# Tuning a helical minibinder against a PemK/MazF family toxin

Target, a type II toxin-antitoxin system PemK/MazF family toxin from Brenneria: MLTGKHAPLPALGDILWCHFPESERLGIPGPKPRPVLVVGRHAESYSVLIVYGTSQKTQNVYPTEFVVLADDEVTGLFYDTKFDMARRILVPFTQQWFSRAPVHPPLRPVPKMGVLPARYYQAMQDAYLRSKRQ

Starting design, a 70-residue minibinder: QAKNRDDDDRAIDRYFLNFLLRLRKILREAINSPNSDASSDDVIEFLSFFFAMFARYLAERLARRARRRQ

Structure prediction before any mutation:
């Protein structure tokens, strides 16, 4: 039984503010929140499948990554951000794993920063498919 | 910005076309190769991913229209 649930469960394409775990400790929320992209949902466990996002080294893009340009109205990202489709994890949608997004205060579901614009869907899916070939 | 919305609309059309081309390829491979490496789980995931993103785009577009009318 999960405590501290956020609501509602996010949709594919949502960008969230997540304590993404360090690779050495995948079962423990990370010390700092970062942007993540929702690529799946698992309602039975009240969990979301998310991919790692970073604003660092966005000029060095691996085949499983793609870059989203900053857009304060749609994405909620302050900096150009790359998402690594190979770094996918399933985490409970709870206050332990997700913090209030640093965008719109009290009138919004807390962890949601924004959504992925349609112009990135092909790049996301191509990176996803490349991640499956690894 | 209107330019970004036009880019999104053109991008969604290309995404849909590319989906149809990939779906056709997957179906041809399934018919021609009964022991295909493309598992049913991979096909279901591919279809689910596309329809989730396309439905997301339509929902956002409808929401924009509703806000403009009010």
């Amino acid at each position: 039984m999960l405590t501290g649930k956020h609501a509602p469960l996010p949709a594919l394409g949502d960008i969230l503010w997540c304590h993404f775990p360090e690779s050495e400790r995948l079962g423990i929320p990370g010390p700092k929140p970062r942007p993540v992209l929702v690529v799946g949902r698992h309602a039975e466990s009240y969990s979301v499948l998310i991919v790692y996002g970073t604003s660092q080294k966005t000029q060095n893009v691996y085949p499983t990554e793609f870059v989203v340009l900053a857009d304060d109205e749609v994405t909620g990202l302050f900096y150009d951000t790359k998402f690594d489709m190979a770094r996918r994890i399933l985490v409970p949608f709870t206050q332990q794993w997700f913090s209030r997004a640093p965008v719109h205060p009290p009138l919004r579901p807390v962890p949601k920063m924004g959504v992925l614009p349609a112009r990135y869907y092909q790049a996301m899916q191509d990176a996803y498919l490349r991640s499956k070939r690894q | 910005q209107a330019k970004n919305r036009d880019d999104d609309d053109r991008a969604i059309d290309r995404y849909f076309l590319n989906f149809l081309l990939r779906l056709r390829k997957i179906l041809r491979e399934a018919i021609n190769s009964p022991n295909s490496d493309a598992s049913s789980d991979d096909v279901i995931e591919f279809l689910s991913f596309f329809f989730a993103m396309f439905a997301r785009y339509l929902a956002e577009r409808l929401a924009r229209r509703a806000r403009r009318r009010q």

The site centred on a target helix running from A118 to K132, together with nearby L12, D14 and V115. Binder helix 1 lay along the largely polar stretch from R119 to D126. Binder helix 2 covered a hydrophobic patch formed by L12, Y121 and M124, with salt bridges on either side. All structures were computed, and whether a mutation helped or hurt binding was likewise a prediction, unconfirmed by experiment.

Mutations below always refer to the binder. Each variant was built on, and compared with, the best design up to that point, called the working design.

## The R119 edge and the L12 patch

The first variant, N4R with M53L, ranked far worse and had no reliable bound structure. In helix 1, N4 had rested against target R119, so an arginine there may have introduced repulsion. In helix 2, M53 had covered target L12, Y121 and M124, and leucine kept its hydrophobic character. The two effects could not be separated.

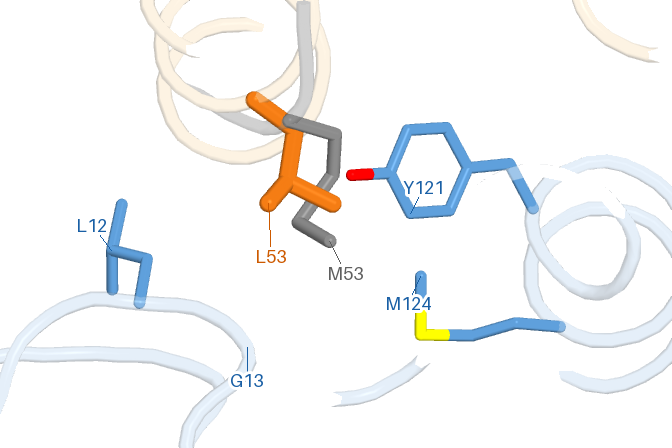
M53L beside target L12, Y121 and M124, with the old side chain gray, the new one orange and target residues blue. Throughout, dashed lines are the polar contacts of just the one model drawn; the discussion ignores those that don't recur across predictions.

R56H was predicted to destabilize the complex severely, leaving its geometry uncertain. Binder R56 in helix 2 had hydrogen-bonded to the backbone of target L12, formed a salt bridge with D14 and leaned on V115, despite the like charge of K112 nearby. Histidine, shorter and mostly neutral, probably could not take over these roles.

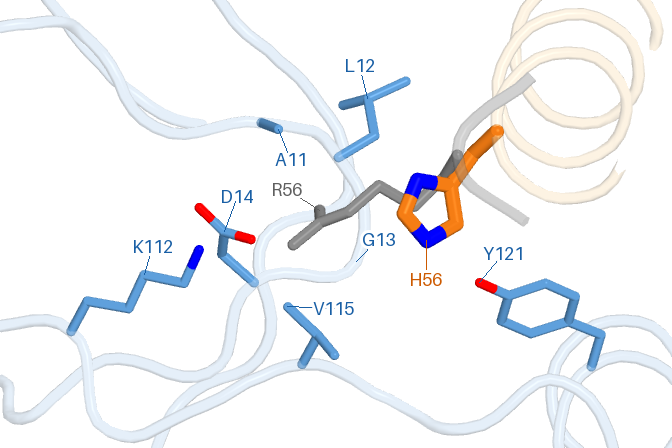
R56H near target L12, D14, K112 and V115.

D8Q underperformed badly in silico and could not be placed on the target with confidence. Binder D8 in helix 1 had touched target A118 and engaged R119 through both a salt bridge and a hydrogen bond to its backbone. Glutamine can form hydrogen bonds, but it is longer and uncharged, which suggested that the compact carboxylate mattered.

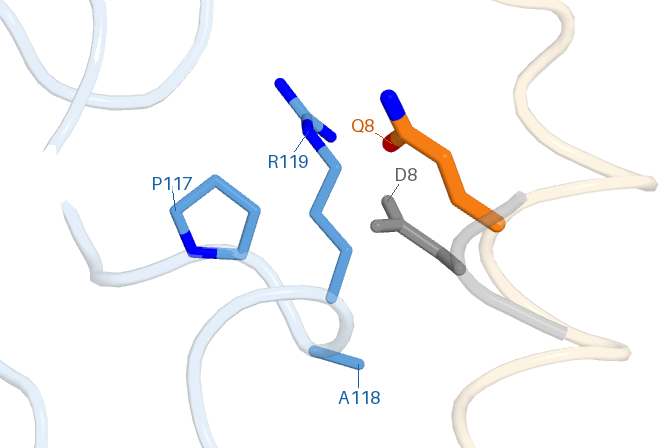
D8Q laid onto the earlier design's pose, beside target P117, A118 and R119.

Combining R22H with M53D also ranked far worse, with no dependable binding mode. The first mutation removed the arginine in helix 1 that paired with target D126. The second put a charge where methionine had met target L12, Y121 and M124. Burying a carboxylate is usually costly, although either change could have been responsible.

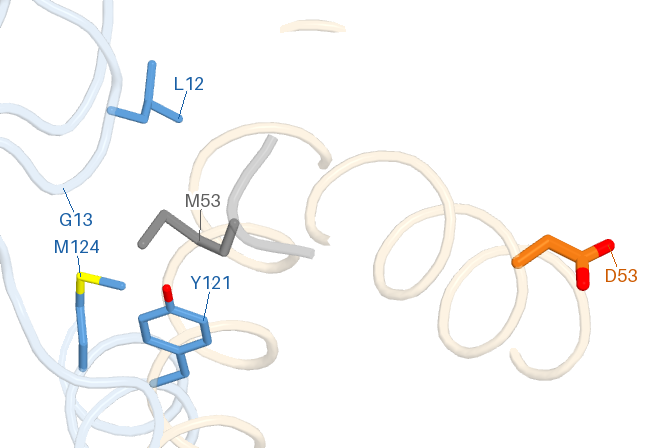
M53D laid onto the earlier design's pose, facing target L12, Y121 and M124.

## Along the target helix

For F46A with Y57F, both in helix 2, the prediction was a large destabilization, and the docking became uncertain. Binder F46 had lain against target Q125, and Y57 against A118. Alanine gave up an entire ring, whereas phenylalanine gave up only a hydroxyl, so F46A was the likelier cause on chemical grounds.

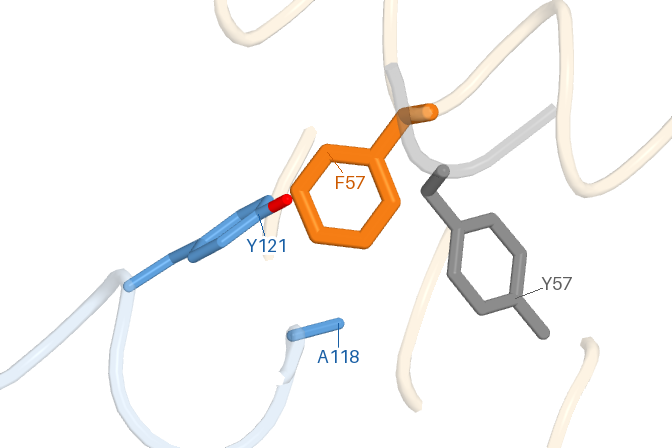
Y57F next to target A118 and Y121.

N4R together with N18S ranked far below the working design and yielded no trustworthy complex. Binder N18 in helix 1 had touched and hydrogen-bonded to target Q122, which serine may have been too short to reach. Arginine again replaced the asparagine beside target R119. Its presence in two poor variants made it suspect, but it was never tested alone.

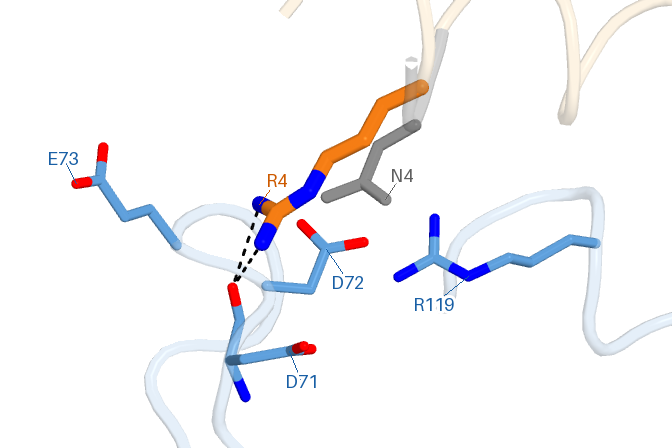
N4R among target D71, D72, E73 and R119.

The pair Y15N and R22L underperformed in silico, and its position on the target was unresolved. Binder Y15 had spread across target Y121, Q122 and Q125, hydrogen-bonding to the last, and asparagine offered much less surface. Leucine at position 22 could not keep the salt bridge to target D126. Either loss plausibly loosened the hold of helix 1.

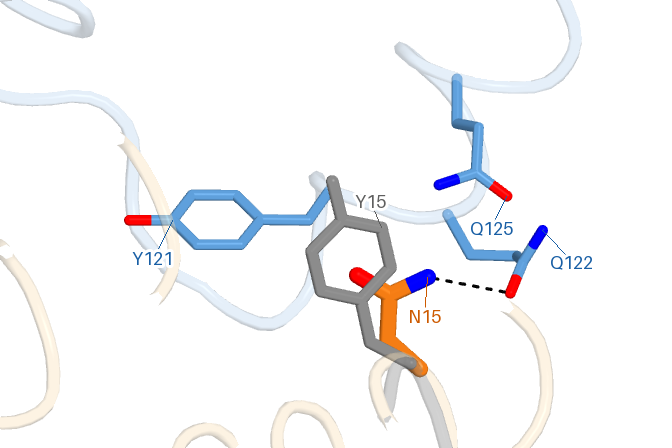
Y15N facing target Y121, Q122 and Q125.

## Around target L12 and R119

R56M alone ranked far worse, again without a convincing bound structure. Methionine retained a long, flexible chain that might lie against target V115, but it could neither pair with D14 nor donate a hydrogen bond to the L12 backbone. Taken with the histidine result, this suggested that the site needed arginine's charged tip as well as its reach.

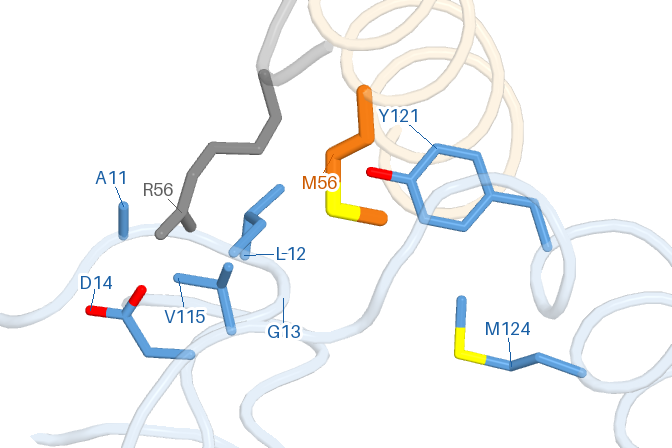
R56M near target L12, D14 and V115.

A52G with M53L was predicted to stabilize the complex greatly, and it became the working design. Binder L53 kept methionine's partners, target L12, Y121 and M124, while G52 only grazed the L12 side chain that alanine had pressed against. Elsewhere, binder R22 gained a hydrogen bond to target Q125 and contact with L129, and binder F46 reached Y128. Binder Y15 lost its contact with Q122 and its hydrogen bond to Q125, and binder F49 drew away from Q125.

These scattered changes suggested that the helices had settled differently, perhaps because glycine made room or because leucine fitted the patch more snugly. Neither mutation could take sole credit, but leucine was evidently acceptable at position 53 in this setting.

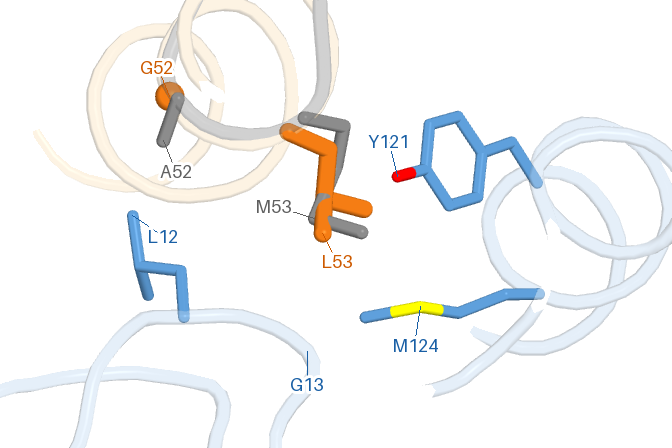
M53L and A52G beside target L12, G13, Y121 and M124.

Adding D7E and A11Q to helix 1 gave a variant that ranked far worse. Binder E7 now lay against target R119, which aspartate had hardly reached, and Q11 touched R119 as alanine had. In helix 2, F49 lost contact with target Y128. The larger side chains may have nudged the binder out of place, but the contacts did not clearly explain so large a drop.

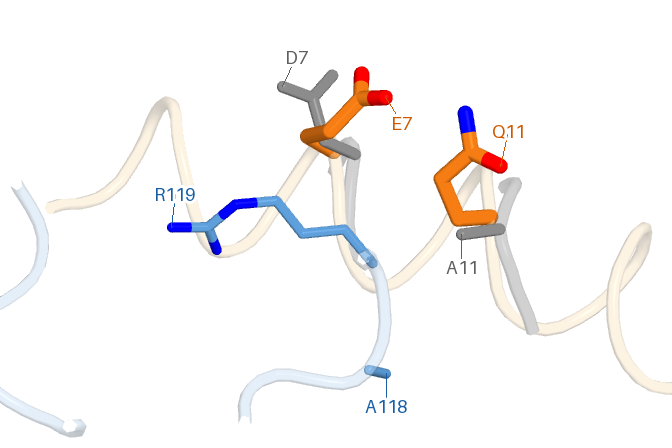
A11Q and D7E next to target A118 and R119.

## Helix 2, from target K132 to D14

F49Y with G52A underperformed by a wide margin in silico, and no bound arrangement was well supported. Binder F49 had sat among the target's V39, L49, R88 and Y128, where an added hydroxyl might have been crowded or left without a partner. G52A restored the methyl group beside target L12. Both mutations added bulk, and either could have disturbed the fit.

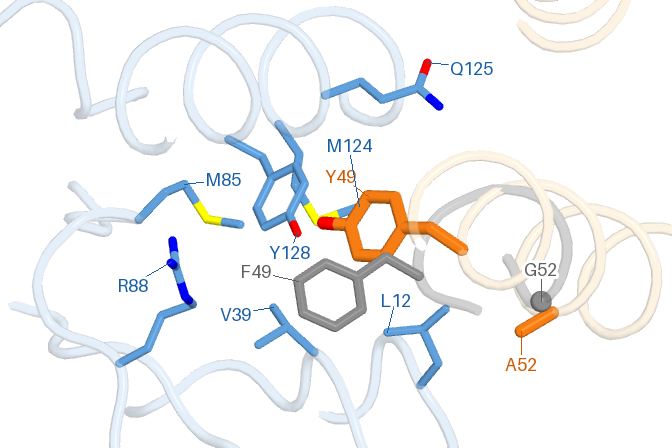
F49Y and G52A with target L12, V39, R88, M124 and Y128.

A large predicted destabilization followed E45R, whose complex could not be modelled with confidence. Binder E45 had lain against target Y128, hydrogen-bonded to it and formed a salt bridge with K132. Reversing the charge probably turned the attraction to K132 into repulsion.

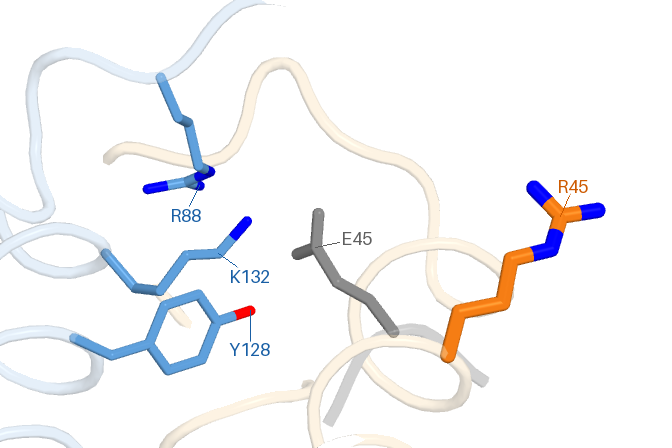
E45R near target R88, Y128 and K132.

The variant carrying L53Q and R56K ranked far worse and lacked a well-defined docking position. Glutamine brought a polar amide to the hydrophobic patch of target L12, Y121 and M124. Lysine kept the positive charge, but its single amino group may have been unable to serve target D14 and the L12 backbone at once. Because the mutations came together, lysine's own effect remained unknown.

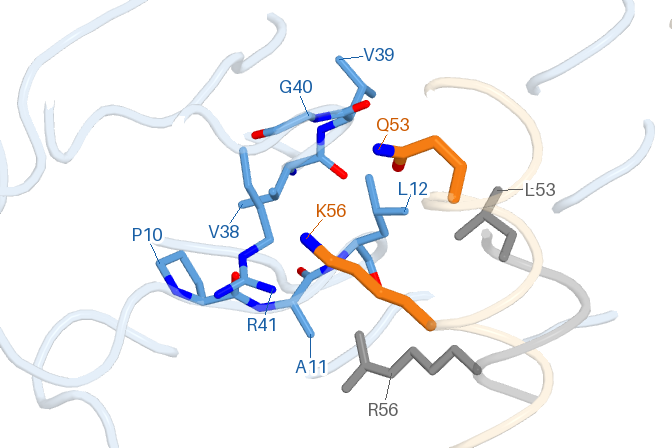
R56K and L53Q laid onto the earlier design's pose, with target A11, L12 and V39.

F49L outperformed the working design in silico and replaced it, with A52G and M53L retained. The binder's new leucine kept the contact with target V39 and gained M124, while giving up the ring's contacts with the target's L49, R88 and Y128. As a lone mutation, it accounted for the improvement. A smaller, branched side chain apparently suited this hydrophobic spot better than an aromatic ring, even though it touched fewer residues.

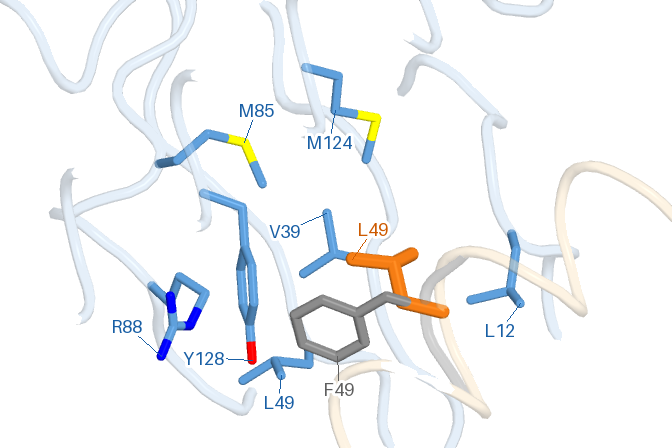
F49L among target V39, R88, M124 and Y128.

## The flanks of the hydrophobic patch

A55E with R56M was predicted to destabilize the complex strongly, and its structure was doubtful. Binder A55 had made no consistent contact with the target, whereas R56 had held target D14 and the L12 backbone. R56M had already been very damaging alone, so it was probably sufficient to explain the result.

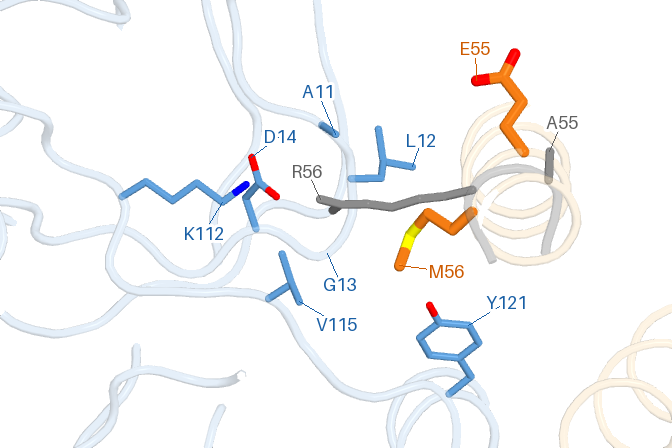
R56M and A55E near target L12, D14, K112 and V115.

When R56M was paired with D42E, the variant again ranked far worse, with no credible binding mode. Binder D42 in helix 2 had formed a salt bridge with target K132, and glutamate preserved the necessary charge. Any effect of its extra length was probably masked by the loss of the arginine that engaged target D14.

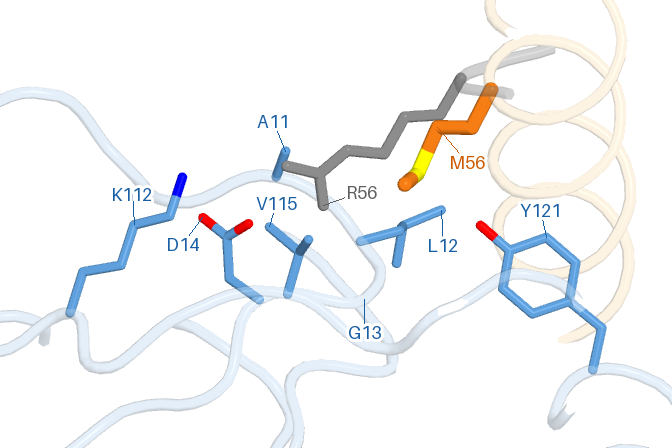
R56M beside target L12, D14 and V115.

E45D with L49F underperformed heavily in silico and left the binder's placement unclear. L49F undid the favorable leucine against target V39 and M124, but earlier designs had docked with phenylalanine there. That cast suspicion on E45D as well, since the shorter aspartate may have fallen short of target Y128 and K132 despite keeping the charge.

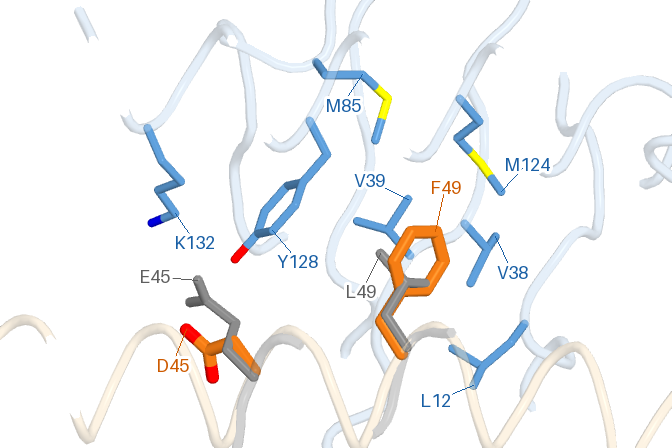
L49F and E45D with target V39, M124, Y128 and K132.

Y15L with F51L ranked far below the working design. Binder L15 still touched target Y121 but exchanged Q125 for Q122, while binder R22 came to rest against Q125. Position 51 in helix 2 had no lasting target contact with either side chain. Losing the broad tyrosine ring may have mattered, as may a change in the binder's own packing, and the contacts did not settle which.

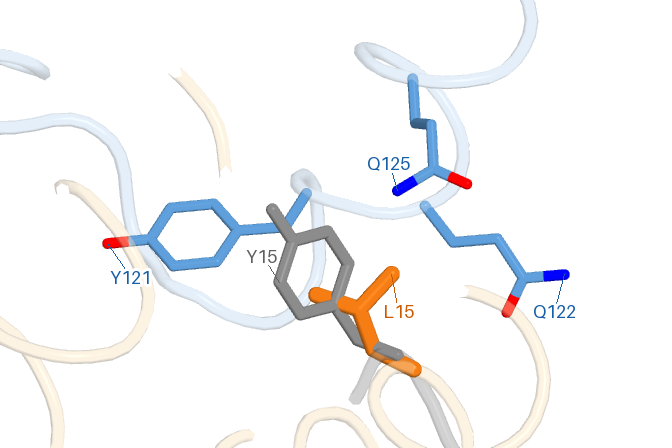
Y15L facing target Y121, Q122 and Q125.

## The assembled interface

The best design carried F49L, A52G and M53L. It ranked far better than the starting design, and its interface was predicted with confidence.

Final design: QAKNRDDDDRAIDRYFLNFLLRLRKILREAINSPNSDASSDDVIEFLSLFFGLFARYLAERLARRARRRQ

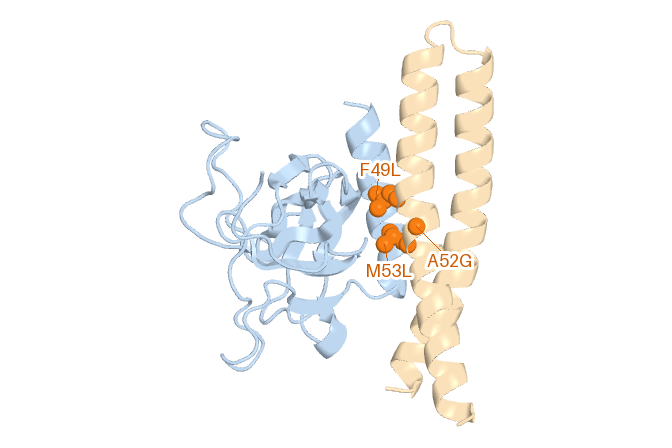
The whole final complex, with the target pale blue, the binder pale orange and the side chains that differ from the start shown as orange spheres.

At the centre, the predictions favored moderately sized hydrophobic residues: leucine at binder position 49 against target V39 and M124, and leucine at 53 against L12, Y121 and M124. Glycine at 52 accompanied the latter, though its separate value was unknown. Binder I12, Y15, F46, F50 and Y57 extended the packing along the target helix.

Around this centre, the predictions favored complementary charges. The clearest cases, each supported by single mutations, were binder D8 for target R119, E45 for Y128 and K132, and R56 for D14 and the L12 backbone. Binder N18, R22 and D42 added polar links to target Q122, D126 and K132, respectively, with less direct evidence of their importance.

The changes to avoid, by prediction, were neutralizing D8 or R56, reversing the charge of E45 and putting an aromatic ring at 49. Variants with several mutations also cautioned, less firmly, against polar residues at 53, smaller side chains at 15 or 46, and added bulk or positive charge beside target R119.